User: The target is a bacterial restriction endonuclease type IV Mrr domain-containing protein.

Target sequence: MRSSQEIKLHDTIIATLKNLYTNRGAVSVATINDKIPPAFDGVGVDLIIKSQFKMIFKVETESTVTEGSAIHWKQISEKAGLFYLLVPEPLKTEASAIIKQLAIPKIIVSTYRIVDNKLRFGNLP

Starting nanobody: EVQLVESGGGLVQPGGSLRLSCAASGFTFSFHQDSWVRQAPGKGLEWVADIFADGSFTYYVDSVKGRFTISRDNAKKSLYLQMNSLRAEDTAVYYCARWVFDERDYELTLHRGQGTLVTVSS

This is the structural model for those sequences.
């Protein structure tokens, strides 16, 4: 279960990605903070960006990089064209191990890390 | 450059009210969230309230829910914090803050103003 600080971090990351892709000219952006949260194939996701390609994002935090969450990653990845999973950088190895163990196809692992008052992203489209 | 200037702080008795203002100026390349953050004596920064640029989401730390209201006026480029039913533990320097994203480095940086002191004391 996410702590209050994890929830705030999760929502901040989603807002950042929404702003980024909107500024790059996305046709539509749907986020978990919308009145009707986005879903893909019956699974709740954090962000759907529609531009030249449809991109699906799921943002995990420290407490949610787990095999339980990965059941949902697999469901999304089997049908999504572009699926980005954001994890804390220190947990990238753990996330990759889970992905390999569950043989999850076509998932792109992106990272974020907090250093001081900065949030740095890695491997974003 | 983003410049953020807070005003409206002062000395107030418990149960009183204050309204903080934050004037934002300069060019911002990308922002999507403004905040009020406070620092009590001897403590770290505490996020008090957040608001998205489009007004779609607000957050409040539990200790201020029902007493504080964050708002913004996009035409005036201003951020506000209405503080009611003030308590001694609300004593702090209050900063307005803006998240700025640098697409070249994929880095989100929090910028804050110099702050305005709120003292709640009998």
């Amino acid at each position: 279960m996410r702590s209050s600080q994890e929830i705030k971090l999760h929502d901040t990351i989603i807002a950042t990605l929404k702003n980024l892709y909107t500024n790059r000219g996305a046709v539509s952006v749907a986020t978990i903070n919308d009145k009707i949260p986005p879903a893909f194939d019956g699974v709740g996701v954090d962000l759907i960006i529609k531009s030249q390609f449809k991109m699906i994002f799921k943002v995990e935090t420290e407490s949610t990089v787990t095999e339980g969450s990965a059941i949902h990653w697999k469901q999304i990845s089997e049908k999504a064209g572009l699926f980005y999973l954001l994890v804390p950088e220190p947990l990238k190895t753990e996330a990759s191990a889970i992905i390999k163990q569950l043989a999850i196809p076509k998932i792109i692992v992106s990272t974020y890390r907090i250093v001081d008052n900065k949030l740095r992203f890695g491997n974003l489209p | 450059e983003v410049q953020l200037v807070e005003s409206g702080g002062g000395l107030v008795q418990p149960g009183g009210s204050l309204r903080l203002s934050c004037a934002a100026s300069g060019f911002t390349f990308s922002f999507h969230q403004d905040s009020w953050v406070r620092q009590a004596p001897g403590k770290g920064l505490e996020w008090v309230a957040d608001i998205f640029a489009d007004g779609s989401f607000t957050y409040y730390v539990d200790s201020v829910k029902g007493r504080f209201t964050i708002s913004r006026d996009n035409a005036k480029k201003s951020l506000y914090l209405q503080m009611n039913s003030l308590r001694a533990e609300d004593t702090a320097v209050y900063y307005c803050a803006r998240w700025v994203f640098d697409e070249r480095d994929y880095e989100l940086t929090l910028h804050r103003g110099q702050g305005t002191l709120v003292t709640v004391s009998s």

All structures and outcomes here come from a structure prediction model, with no binding measured.

What does mutating the binder's phenylalanine 101 to isoleucine do, numbering sequentially along each chain?

Expert: Phe101, in CDR3, rests against the target's Thr16, Leu20 and Phe121. The variant ranks worse than the starting design, which remains the baseline. It has no reliable predicted pose, so its contacts are unknown, but isoleucine may be too small to cover this largely nonpolar patch.

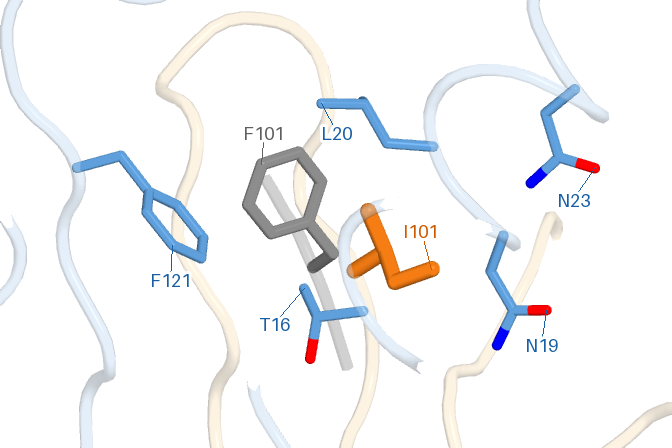
Phenylalanine 101 to isoleucine near target Thr16, Leu20 and Phe121, with the old side chain gray, the new one orange and target residues blue. In every panel, a dashed line is a polar contact in that particular model; the discussion ignores those that don't recur across predictions.

User: What about histidine 32 to valine with leucine 108 to isoleucine?

Expert: In CDR1, His32 touches target Ala15, Thr16 and Asn19 and hydrogen-bonds to Thr16. In CDR3, Leu108 contacts target Thr16 and Leu119, pairing backbones with the latter. The result is a predicted loss, with no dependable placement. Valine lacks histidine's polar atoms and isoleucine branches nearer the backbone than leucine; either could matter.

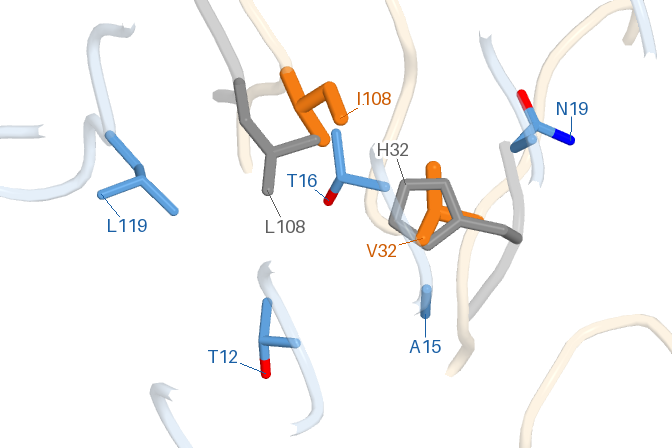
Histidine 32 to valine and leucine 108 to isoleucine, overlaid on the baseline pose beside target Ala15, Thr16, Asn19 and Leu119.

User: And tyrosine 106 to asparagine?

Expert: This CDR3 tyrosine lies against target Phe121 and Leu124, and hydrogen-bonds to Arg24 and the backbones of Phe121 and Pro125. Asparagine is inferior by the score, and its pose is uncertain. It probably cannot match tyrosine's reach or aromatic surface.

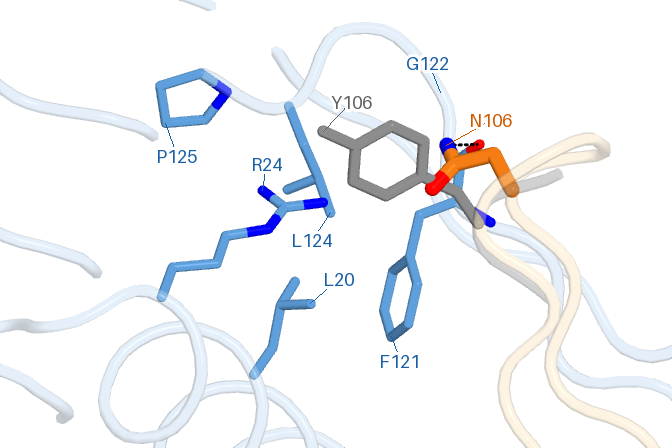
Tyrosine 106 to asparagine, with target Arg24, Phe121, Leu124 and Pro125.

User: How does glutamate 107 to aspartate fare?

Expert: Glu107, in CDR3, forms salt bridges with target Lys118 and Arg120. The mutation is predicted to diminish binding, and no trustworthy complex emerges. Since the charge is kept, the shorter reach is the likely problem.

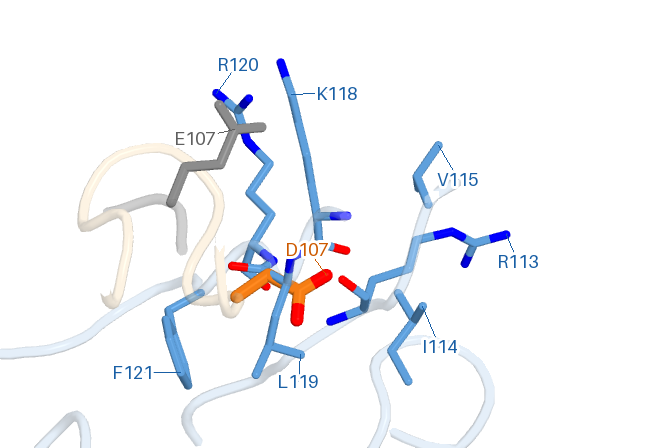
Glutamate 107 to aspartate, overlaid on the baseline pose near target Lys118 and Arg120.

User: What of glutamine 33 to serine plus phenylalanine 52 to histidine?

Expert: Gln33 in CDR1 only grazes target Thr12 and Ala15, while Phe52 in CDR2 sits against target Ala15 and Asn33. The pair ranks worse and cannot be placed reliably. A more polar ring may suit that surface less, though the serine could also contribute.

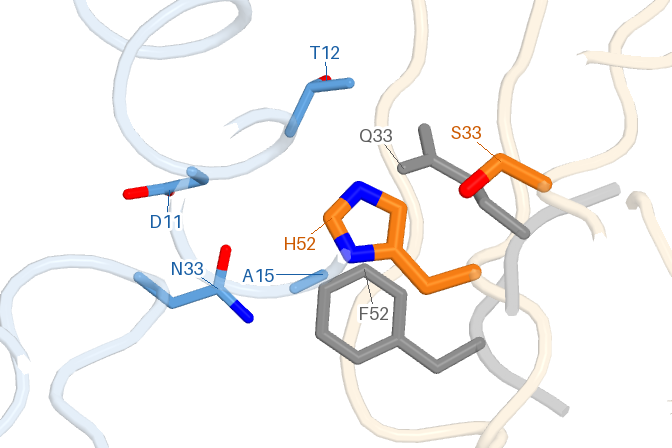
Glutamine 33 to serine and phenylalanine 52 to histidine, with target Asp11, Thr12, Ala15 and Asn33.

User: And histidine 32 to leucine with threonine 109 to alanine?

Expert: His32 has its hydrogen bond to target Thr16, and Thr109 in CDR3 leans on target Lys118. This is a predicted loss, with the pose unresolved. Both mutations remove polar groups at the interface, but their effects cannot be separated.

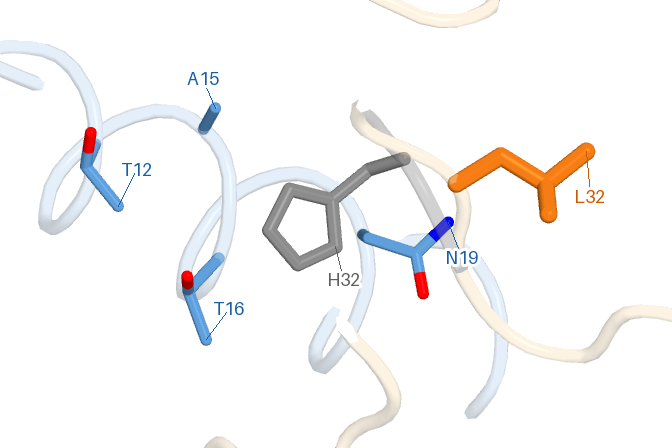
Histidine 32 to leucine, with target Thr12, Ala15, Thr16 and Asn19.

User: What happens with serine 30 to glutamine and leucine 108 to threonine?

Expert: Ser30 in CDR1 hydrogen-bonds to target Asn23, and Leu108 touches target Thr16 and Leu119. The variant is inferior by the score and lacks a credible pose. Reduced hydrophobic contact or a disturbed hydrogen bond could be responsible.

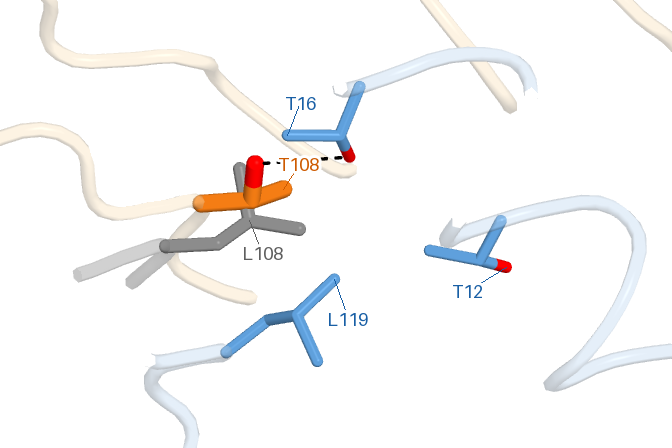
Leucine 108 to threonine, with target Thr12, Thr16 and Leu119.

User: How about leucine 110 to methionine?

Expert: Leu110, in CDR3, makes a backbone-to-backbone hydrogen bond with target Asn117. The variant ranks better and becomes the baseline. Met110 keeps that bond and adds another from its backbone to Asn117. Elsewhere, binder His32 loses its contact with target Ala15 and its bond to Thr16, and binder Asp54 loses a salt bridge to target Lys18. Flexible methionine may let the loop settle differently, though the contacts do not clearly explain the gain.

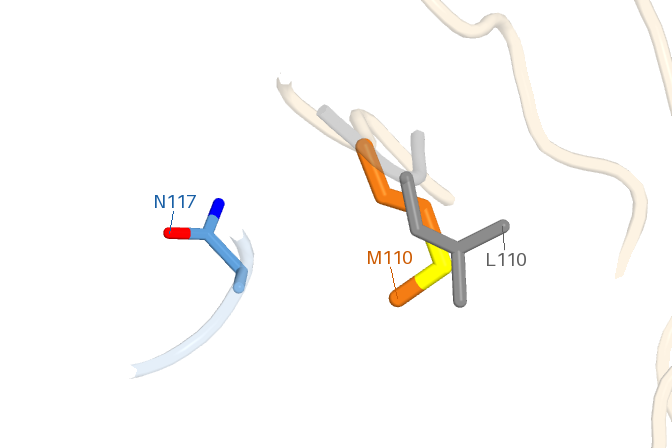
Leucine 110 to methionine, with target Asn117.

User: And glutamate 103 to alanine?

Expert: Glu103, in CDR3, contacts target Leu20 and forms a salt bridge with Arg24. Alanine is predicted to boost binding and is carried forward. It only brushes those two residues, but binder Phe31 now meets target Asn19, and framework residues Asp62 and Lys65 hydrogen-bond to target Ser4. The smaller side chain may allow a shift worth more than the salt bridge.

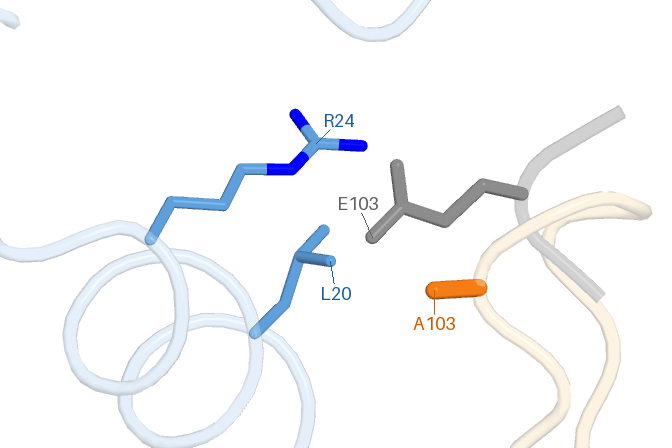
Glutamate 103 to alanine, with target Leu20 and Arg24.

User: What does glutamate 107 to aspartate do on this baseline?

Expert: Glu107 still bridges target Lys118 and Arg120, and also lies along Arg120. The predicted loss is large, leaving no reliable pose. Aspartate falls behind in both backgrounds, suggesting that these salt bridges need glutamate's extra methylene.

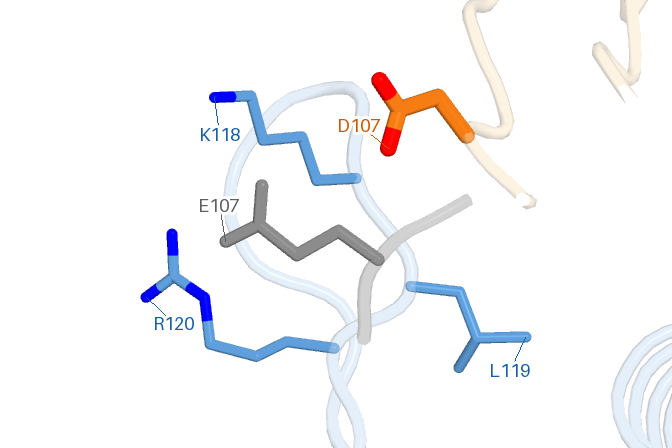
Glutamate 107 to aspartate, overlaid on the baseline pose beside target Lys118, Leu119 and Arg120.

User: What about phenylalanine 52 to tryptophan?

Expert: The binder's Phe52 now touches target Asp11, Ala15 and Ile32. Tryptophan ranks far worse, and its placement is uncertain. The double ring may be too bulky to lie against the target helix.

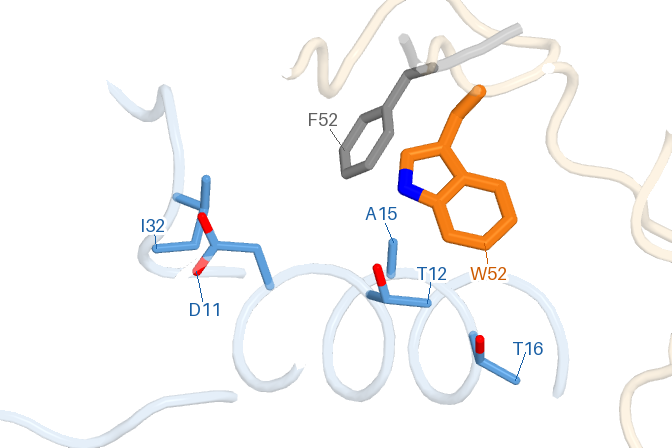
Phenylalanine 52 to tryptophan, with target Asp11, Ala15 and Ile32.

User: And phenylalanine 52 to leucine?

Expert: Replacing the same ring on target Asp11, Ala15 and Ile32, leucine is far inferior by the score. It yields no dependable complex either. With larger and smaller replacements both losing, the site seems to prefer a flat ring of phenylalanine's size.

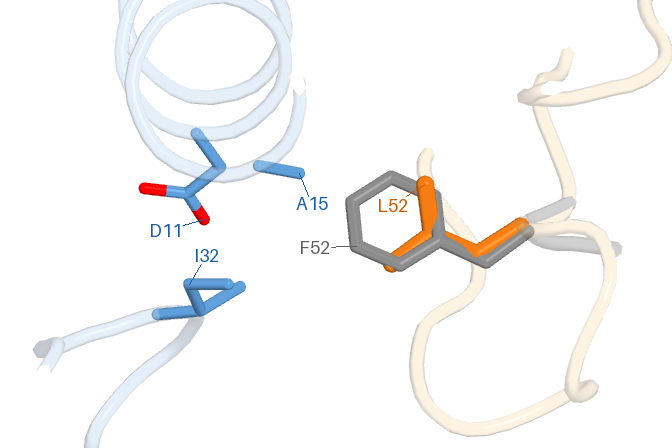
Phenylalanine 52 to leucine, overlaid on the baseline pose near target Asp11, Ala15 and Ile32.

User: How does leucine 108 to tyrosine fare?

Expert: Leu108 retains its contacts with target Thr16 and Leu119, including the backbone pairing. Tyrosine is predicted to diminish binding sharply, and the pose is unresolved. Its ring may crowd the site and pull the backbones apart. Isoleucine and threonine also appear in losing variants, so shape may matter as well as size, although each comes with a second mutation.

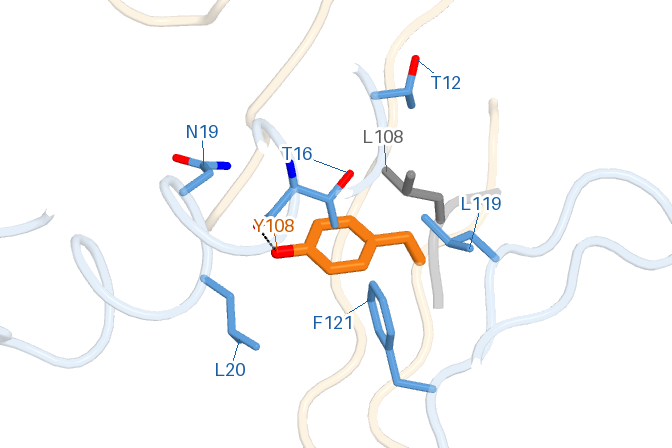
Leucine 108 to tyrosine, with target Thr16, Leu20, Leu119 and Phe121.

User: What of aspartate 34 to methionine with aspartate 105 to tyrosine?

Expert: Neither Asp34 in CDR1 nor Asp105 in CDR3 touches the target consistently. Together the mutations give a predicted gain, and both join the baseline. The new residues make no lasting contact either. Binder Tyr59 gains contact with target Ile7, while binder Phe31 and Gln33 lose their packing against target Asn19 and Thr12, respectively. Removing two negative charges might alter the loops, but the contacts leave the gain unexplained.

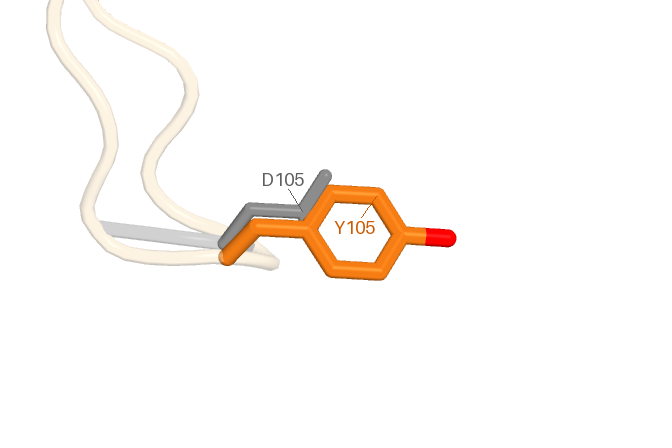
Aspartate 105 to tyrosine, with no target residue close enough to draw.

User: And phenylalanine 31 to asparagine with threonine 109 to serine?

Expert: Phe31, in CDR1, has no stable target contact at this point, and Thr109 rests on target Lys118. The ranking is essentially unchanged, so the baseline stays. Asn31 is likewise disengaged, Ser109 only skims target Asn117 and Lys118, and binder Met110 loses its backbone pairing with Asn117. These contacts seem to count for little, unless opposing effects cancel.

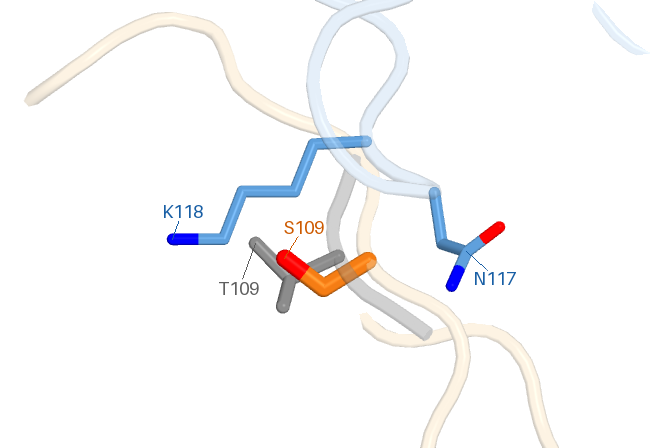
Threonine 109 to serine, with target Asn117 and Lys118.

User: What about phenylalanine 57 to alanine with threonine 109 to serine?

Expert: Phe57, in CDR2, lies against target Asn33 and Lys35, and Thr109 against target Lys118. This variant ranks far better and becomes the baseline. Ala57 has no persistent contact, and Ser109 touches target Asn117 and Lys118 only lightly. Binder Gln33 regains target Thr12, while binder Phe52 loses target Ile32. Since the other Ser109 variant is neutral, removing a bulky ring from a polar surface is the likelier cause, though neither mutation is tested alone.

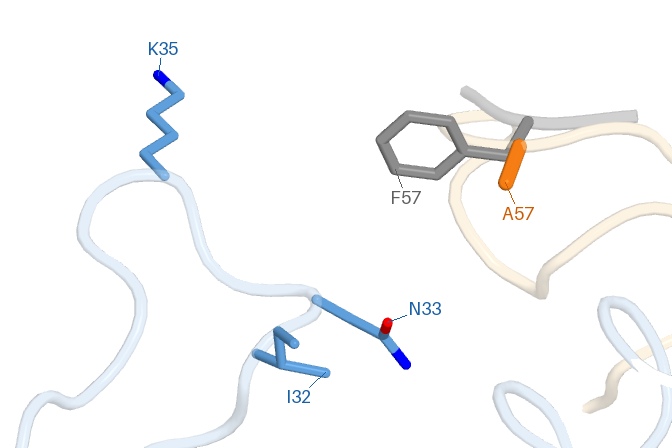
Phenylalanine 57 to alanine, with target Ile32, Asn33 and Lys35.

User: Which design is best overall?

Expert: That latest baseline, which ranks far better than the start and has a confidently predicted interface. It carries Met34, Ala57, Ala103, Tyr105, Ser109 and Met110.

Final sequence: EVQLVESGGGLVQPGGSLRLSCAASGFTFSFHQMSWVRQAPGKGLEWVADIFADGSATYYVDSVKGRFTISRDNAKKSLYLQMNSLRAEDTAVYYCARWVFDARYYELSMHRGQGTLVTVSS

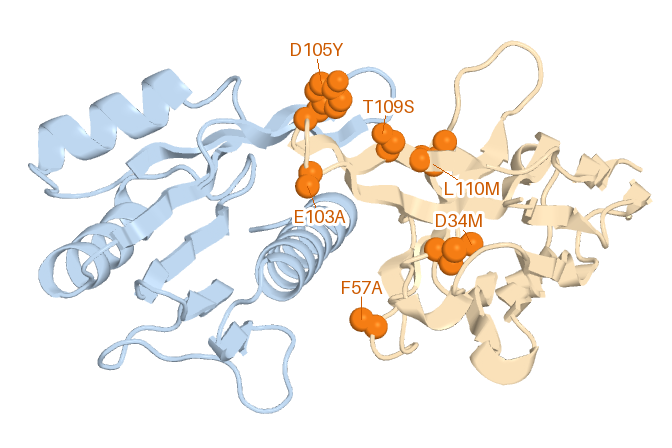
The whole final complex, with the target pale blue, the binder pale orange and side chains that differ from the start as orange spheres.

User: What does this target want from a binder?

Expert: The predictions favor a CDR3 that pairs backbones with the target strand, through binder Tyr106 to target Phe121 and binder Leu108 to target Leu119. Aromatic rings at binder positions 101 and 106 cover the patch around target Leu20 and Phe121. Leucine suits position 108, and position 107 favors glutamate's length and charge for reaching target Lys118 and Arg120.

Along the target helix, binder Phe52 supplies a medium-sized ring against Asp11 and Ala15. Binder Trp47, Asp50 and Tyr59 surround target Lys8, with Asp50 forming a salt bridge, though none of these three is varied. Polar binder residues add hydrogen bonds: Gln33 to target Thr12, and Asp62 and Lys65 to target Ser4.

In the binder, the predictions argue against shrinking Phe101, Tyr106 or Glu107, resizing Phe52, or putting a bulky ring at 108. They favor changes around that core: alanine at 103, methionine at 110 and, as pairs, Met34 with Tyr105 and Ala57 with Ser109.